# Side-chain swaps in a nanobody against a bacterial toxin

The target is a bacterial toxin, or possibly one domain of it: MIFEYDPDKNNTNKVKHGIDFEEAKLLWCDPMRLEIPAKNTDEPRFLVIGLIDEKHWSAVVTYRNKNIRIISVRRARKEEVGLYESI

The starting nanobody, numbered sequentially like the target: QLQLVESGGGLVQPGGSLRLSCEASGFSLSGLSPGWYRQAPGKQRELVAFIDYAGRTRYADSVKGRFTISRDNAKNTVYLQMNSLRPEDTAIYYCAAYIYSSGRLAAYWGKGTPVTVSS

Here is the predicted structure of the unmutated complex.
């Protein structure tokens, strides 16, 4: 897996949400992670819901030539946790 | 407008099989993550089966090994094959599809198709 991201967004995300995009790579180590399509008009985006160290996180990503571009990451919302846990 | 229409429900004896269909209109199912839910009288609605965008399937423990979710993108349809049916599978079965929109997880629901498993 090859990841990309904007370094400035990486720093802003760490300050705002308590996780940077390097740490967020661990989300792809969760084999139970969910990928939900996001509504958009340009580049297709996805919400990825999963666990990192017993906490649920949600990342917005896009795929570029098999690369994963991380756009943002935050703690999963209640409804997102609910979907993840419903199985 | 997105619409989900379930079909294939009915009355069946224990041990029987049914195949539920859910046809989408207004949107492509390939742009959504569909699932099947059920609600028995007096009970809360529960997830039965789910398929995410990557094609990963998830099942409730009560149906694993008996039910199979699948999709046919050419027909814009998601299916639930239900085998070895039991009386406790009696419920109204709903098709749902998930999408992330405007910072929120949204779900679209069908009207439901009743399934009765009885001797």
């Amino acid at each position: 897996m090859i990841f990309e991201y904007d370094p400035d967004k990486n720093n802003t995300n760490k300050v705002k949400h308590g996780i940077d995009f390097e740490e967020a790579k661990l989300l792809w180590c969760d084999p139970m992670r969910l990928e939900i399509p996001a509504k958009n008009t340009d580049e297709p985006r996805f919400l990825v819901i999963g666990l990192i160290d017993e906490k649920h996180w949600s990342a917005v990503v896009t795929y570029r030539n098999k690369n994963i571009r991380i756009i943002s990451v935050r703690r999963a919302r209640k409804e997102e946790v609910g979907l993840y846990e419903s199985i | 407008q997105l619409q989900l229409v379930e079909s294939g429900g009915g009355l069946v004896q224990p041990g029987g099989s049914l195949r539920l269909s859910c046809e989408a209109s207004g949107f492509s199912l390939s742009g959504l993550s569909p699932g099947w839910y059920r609600q028995a009288p007096g009970k809360q609605r529960e997830l039965v089966a789910f398929i995410d965008y990557a094609g990963r399937t998830r099942y409730a423990d009560s149906v694993k090994g008996r039910f199979t979710i699948s999709r046919d993108n050419a027909k814009n349809t998601v299916y639930l094959q239900m085998n070895s049916l039991r009386p406790e599978d009696t419920a109204i079965y709903y098709c749902a599809a998930y999408i992330y929109s405007s910072g929120r997880l949204a779900a679209y629901w069908g009207k439901g198709t009743p399934v009765t498993v009885s001797s």

All effects on binding are estimated from computed structures, and none has been tested by experiment.

## The CDR2 and CDR3 contacts

Where F50I/I99M/Y100V is made, the nanobody's predicted affinity slips. Binder F50 lies against target L34, I36, L83 and I87, a hydrophobic patch that isoleucine only grazes. Methionine at 99 gives up packing on target A38 and K39, while valine at 100 keeps the backbone hydrogen bonds to target P37 and K39 but loses a hydrogen bond to target R74. Any of these losses may contribute. The starting design remains the template, the best design so far, on which the next variant is built.

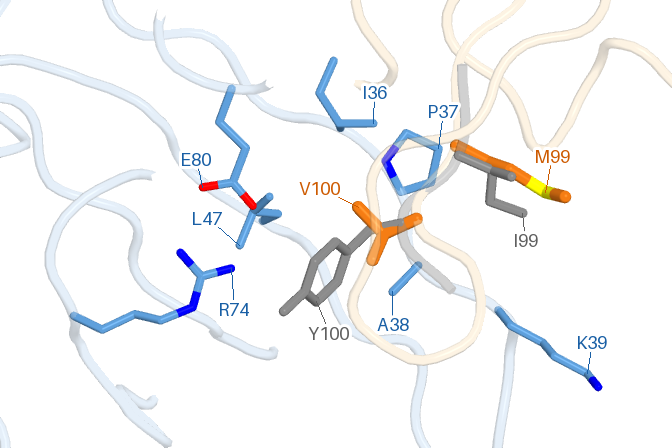
Y100V and I99M near target P37, A38, K39 and R74, with old side chains in gray, new ones in orange and target residues in blue. Dashes in these pictures mark polar contacts in a single prediction; the discussion ignores those that don't recur across predictions.

Modelled binding strength for the Y53F/Y100F/S101E variant is higher than for the template. Both tyrosines shed their hydroxyl groups and keep their backbone hydrogen bonds. Binder F53 adds packing on target E35, and binder F100 trades the hydrogen bond to target R74 for nonpolar contact with target V60. Glutamate at 101 forms a salt bridge with target K39, against which serine merely rests. Charge pairing and added packing are both plausible causes, though their shares cannot be separated. All three swaps enter the template.

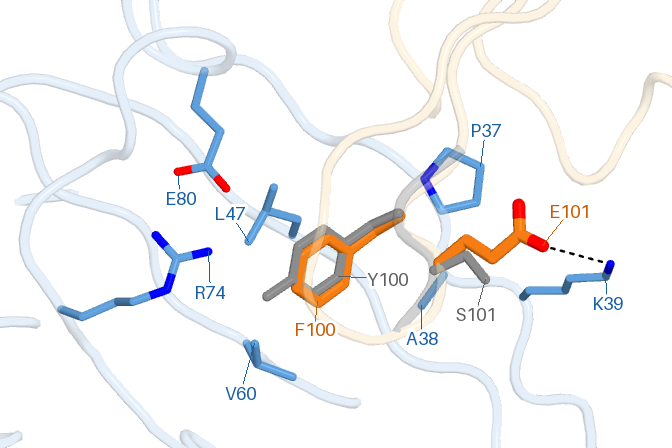
Y100F and S101E with target K39, L47, V60 and R74.

## Around target E35 and K39

The S33E variant looks, in the model, like a worse binder than the template. Serine hydrogen-bonds to the backbone of target E35, whereas glutamate only brushes target E35 and I36. Binder F50 also loses contact with target I36 and L83. A likely difficulty is the placement of a negative charge near an acidic target residue.

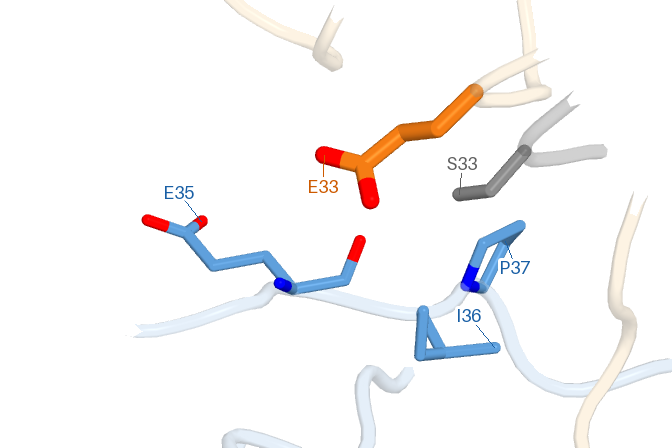
S33E beside target E35, I36 and P37.

The A54V variant's affinity for the target is estimated to be lower than that of the template. Neither side chain makes more than glancing contact with target E35, but the neighbors change: binder D52 loses its hydrogen bond to that residue's backbone, and binder F53 stops packing against it. The branched valine may shift the CDR2 loop.

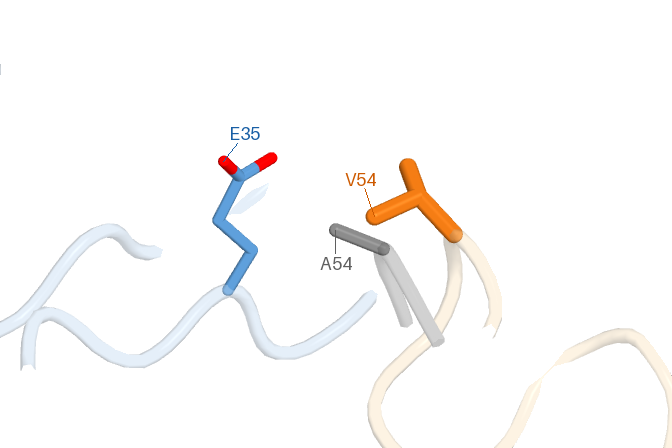
A54V beside target E35.

Versus the template, the D52F/R104Y variant is predicted to be an equally good binder. Phenylalanine at 52 exchanges the hydrogen bond to target E35 for packing on target M32, L34 and I87. Tyrosine at 104 gives up a salt bridge with target E79, but it also removes a positive charge near target R77 and rests against that residue. Gains and losses appear to cancel, and the template is unchanged.

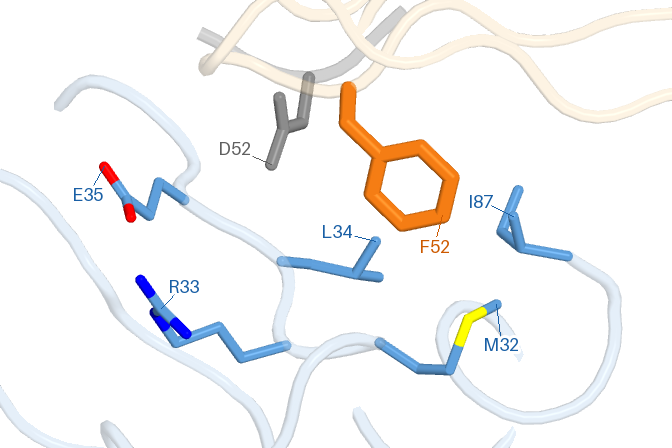
D52F with target M32, L34, E35 and I87.

Here is what I99M/E101Y does to this binder: it sharply lowers computed affinity. Both new side chains still touch target K39, but tyrosine cannot replace glutamate's salt bridge, and methionine lacks isoleucine's contact with target A38. The hydrogen bond from binder D52 to target E35 also disappears. Simply covering the lysine seems insufficient, although neither swap can be blamed alone.

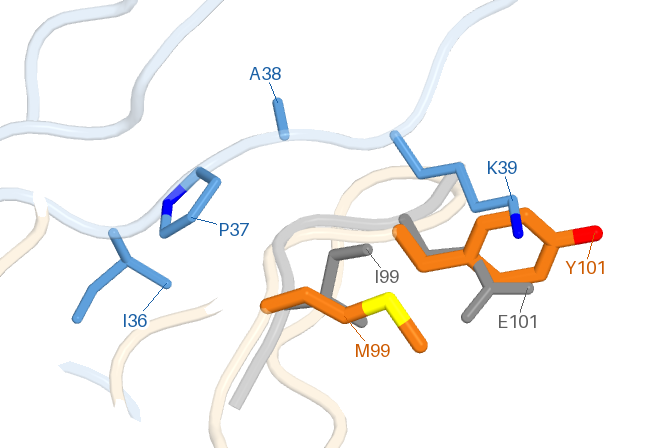
I99M and E101Y along target I36, P37, A38 and K39.

## Along the target segment from P31 to K39

Where G31S/R56S/R58K is made, affinity is expected to fall. Binder R58 hydrogen-bonds to the backbone of target M32 and R33. Lysine keeps the charge but lacks arginine's broad guanidinium group, and it lies on target L34 and I87 without those bonds. Serine at 56 removes a like charge near target R33 but finds no lasting contact, and position 31 remains at the fringe of target P37. Conserving a charge need not conserve a residue's interactions.

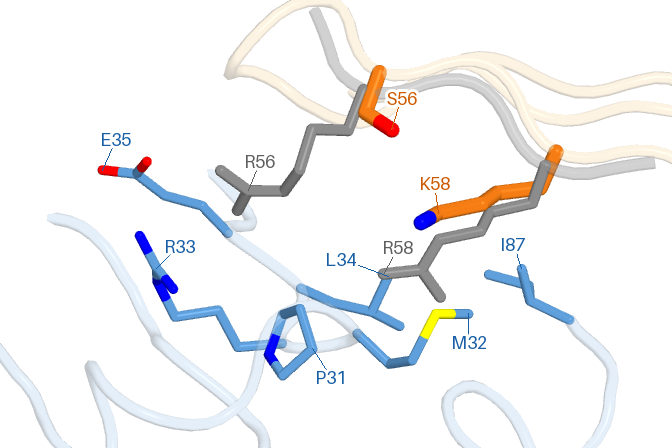
R58K and R56S with target M32, R33, L34 and I87.

Predicted binding strength for the I99Y variant is lower than for the template. Isoleucine sits against both target A38 and K39, while tyrosine retains only the lysine. Binder E101 also stops packing on that lysine, and a new hydrogen bond to it from binder Y108 apparently does not compensate. The shape of isoleucine seems to suit this loop better than a large ring does.

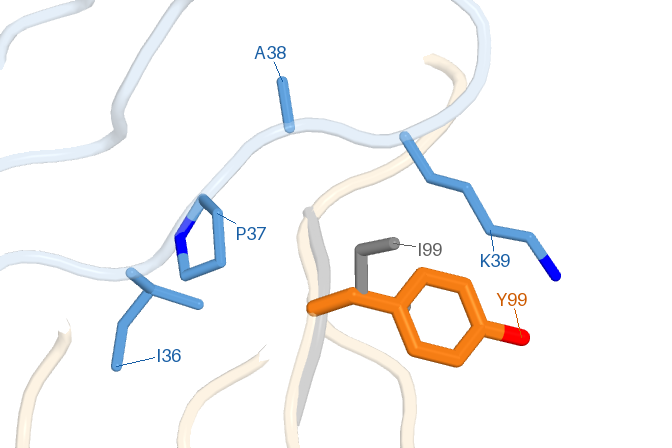
I99Y beside target A38 and K39.

The D52R/R58L variant is modelled as a worse binder than the template. Arginine at 52 bonds to the backbone of target P31 instead of target E35, and leucine at 58 retains only the contact with target I87. The backbone hydrogen bond between binder F53 and target E35 is lost too. Such bonds depend on close alignment of two main chains, so CDR2 may have moved away from the target strand.

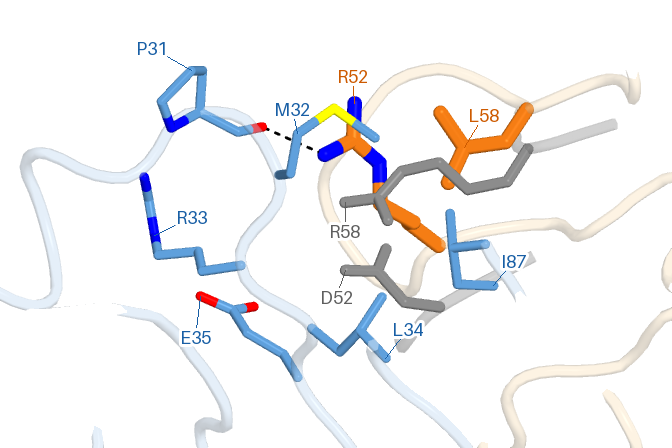
R58L and D52R with target P31, M32, E35 and I87.

The G31V variant's affinity is estimated to be below the template's. Glycine and valine both only skim target P37, and the contacts do not explain the result. One possibility is that CDR1 benefits from the backbone freedom of glycine.

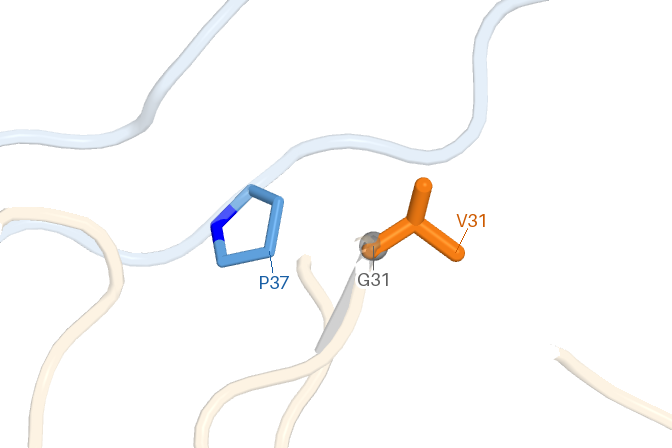
G31V near target P37.

## The hydrophobic patch between strand and helix

Versus the template, the S33W/D52N/E101L variant is expected to bind about equally well. Tryptophan at 33 spreads over target L34, I36, P37, L83 and I87, while binder F50 loses its hold on target I36 and L83. The hydrogen bonds from binder positions 33 and 52 to target E35 are gone, as is the salt bridge to target K39. New nonpolar contact may offset these polar losses. The swaps are not carried forward.

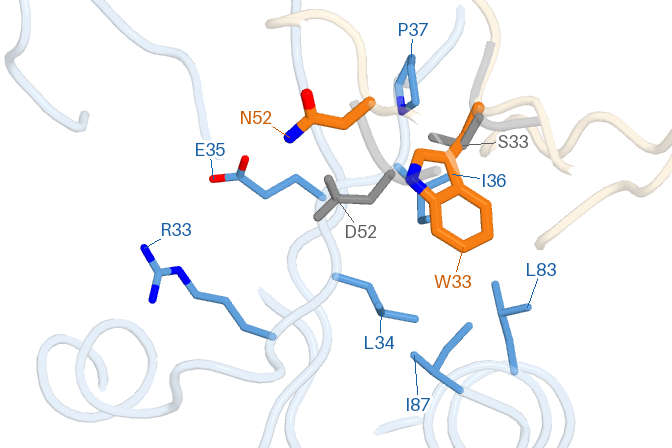
S33W and D52N with target L34, E35, I36, P37, L83 and I87.

Here is what F50I does on its own: it lowers predicted affinity. The phenylalanine ring spans target L34 and I36 on the strand, target L83 on the helix and the terminal target I87. Isoleucine makes only faint contact with the last two. Both side chains are hydrophobic, so the difference probably lies in the ring's reach and flat surface.

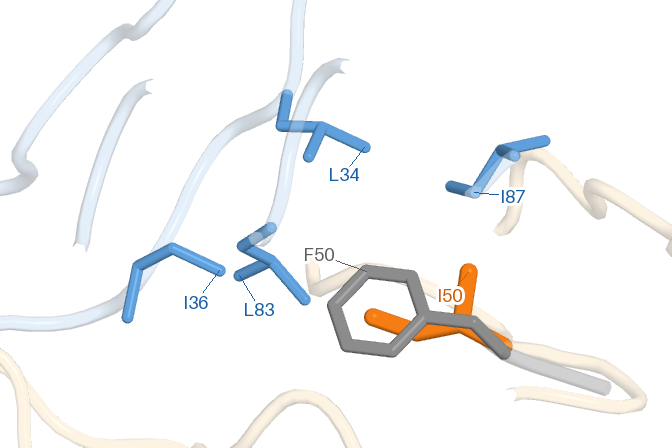
F50I facing target L34, I36, L83 and I87.

## Near the target's arginines

Where Y59F/G103L is made, computed affinity drops. Binder position 59 has no persistent contact with the target in either form, and position 103 stays at the margin of target R74 and R77. The contacts offer no explanation, though replacing glycine could restrict the shape of CDR3.

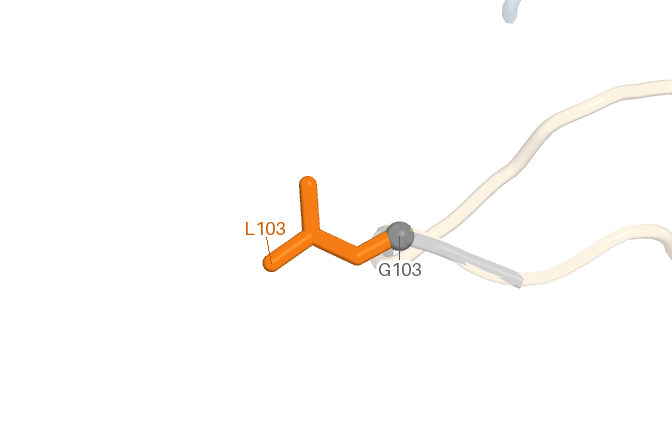
G103L, with no target residue close enough to be drawn.

Modelled binding strength for the F100W/G103N/R104F variant is far lower than for the template. Tryptophan keeps the backbone bonds at 100 but loses contact with target V60, despite its greater size. Phenylalanine at 104 forfeits the salt bridge to target E79, while position 103 gains a backbone hydrogen bond with target R77. Binder F50 and D52 also lose contacts, which suggests that the altered CDR3 disturbs the seating of the whole nanobody.

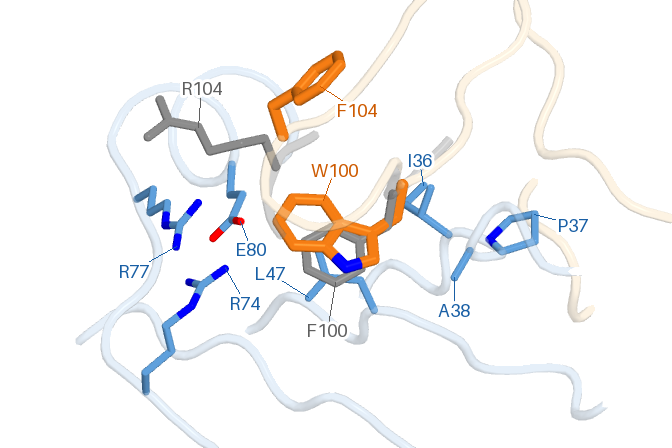
F100W and R104F with target A38, L47, R74 and R77.

The R56Y variant looks, by prediction, like a weaker binder than the template. Binder R56 lies close to target R33, so removing its charge might seem helpful. Tyrosine, however, settles on no target residue, and binder D52 loses its hydrogen bond to target E35, as it does in the variant containing R56S. The arginine may help hold that aspartate in place.

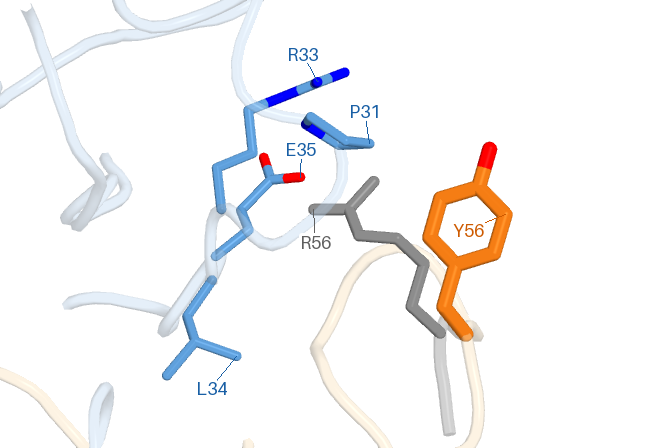
R56Y near target P31, R33, L34 and E35.

## CDR2 and the target strand

The F50K/R58G/I99V variant's affinity is estimated to be far lower than that of the template. Lysine brings a charge into the hydrophobic patch and covers only target L34 and I87. Glycine at 58 removes nearly all contact there, and valine at 99 no longer packs on target A38. Binder D52 and F53 both lose their hydrogen bonds to target E35. The size of the drop probably reflects damage at several sites at once.

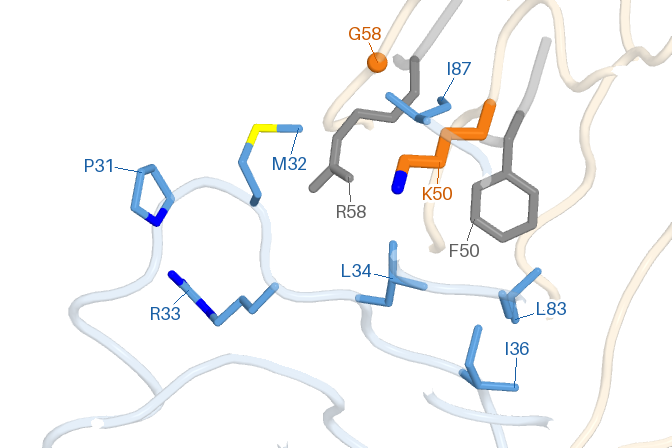
F50K and R58G with target M32, L34, I36, L83 and I87.

Versus the template, the S33A/R58F variant is predicted to be the stronger binder. Both swaps give up hydrogen bonds to the target backbone, and alanine at 33 only lightly touches target I36 and P37. Phenylalanine at 58, however, covers target M32, L34 and I87 together, which lysine, leucine and glycine do not. Extending the hydrophobic contact beside binder F50 may outweigh the lost bonds, though the alanine could also contribute. Both swaps join the template.

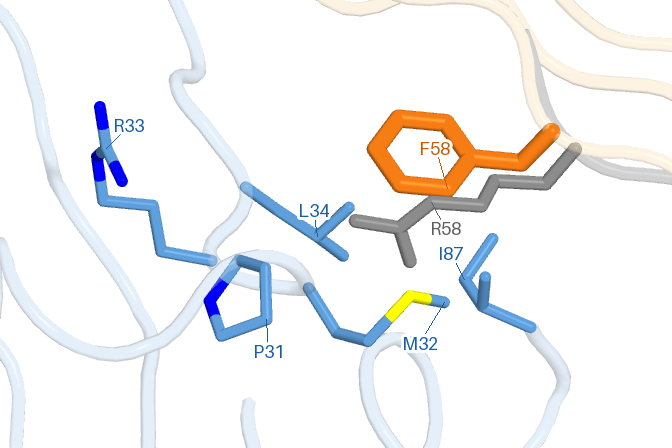
R58F with target M32, R33, L34 and I87.

Here is what F53N does to this binder: it raises computed affinity. Asparagine preserves the backbone hydrogen bond with target E35 and the packing on target P37 and F46. It also rests against target E35 and forms a further hydrogen bond to it, which a phenyl ring cannot do. Elsewhere, binder L105 regains contact with target E79. A small amide plausibly suits this acidic site, and the swap is kept.

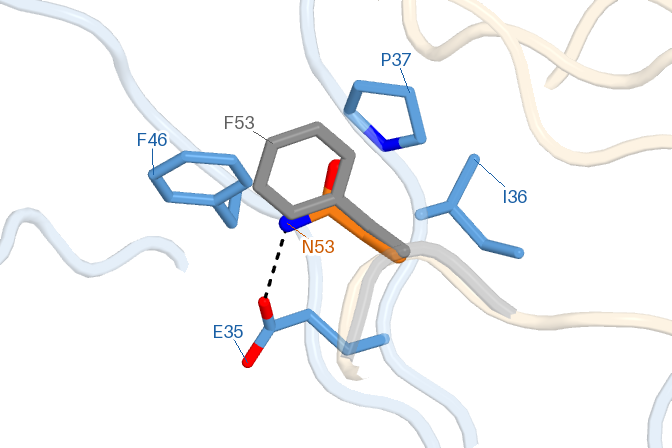
F53N with target E35, I36, P37 and F46.

## The interface as a whole

The best design carries S33A/Y53N/R58F/Y100F/S101E and is predicted to bind far better than the starting nanobody: QLQLVESGGGLVQPGGSLRLSCEASGFSLSGLAPGWYRQAPGKQRELVAFIDNAGRTFYADSVKGRFTISRDNAKNTVYLQMNSLRPEDTAIYYCAAYIFESGRLAAYWGKGTPVTVSS

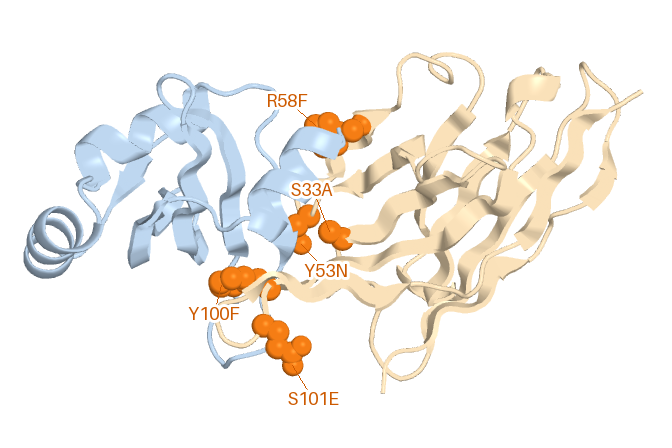
The final complex, with the target in pale blue, the binder in pale orange and side chains that differ from the start as orange spheres.

The predictions favor a binder that pairs its backbone with the target's, at binder position 53 with target E35 and at binder position 100 with target P37 and K39. Asparagine is preferred to phenylalanine at 53, with binder D52 bonding to the same target glutamate. On the hydrophobic surface formed by target M32, L34, I36, L83 and I87, they favor aromatic rings at binder positions 50 and 58, supported by binder L47, Y98 and L105. In CDR3 they favor isoleucine at 99, phenylalanine at 100 and an acid at 101 facing target K39. Single swaps support binder F50, N53 and I99, whereas A33, F58, F100 and E101 are supported only in combination.

The predictions argue against a smaller or charged side chain at binder position 50, an acid at 33, and replacements at 99 that lose target A38. They also favor leaving binder G31, A54 and R56 in place, since swaps there lower predicted affinity even though these residues make little direct contact.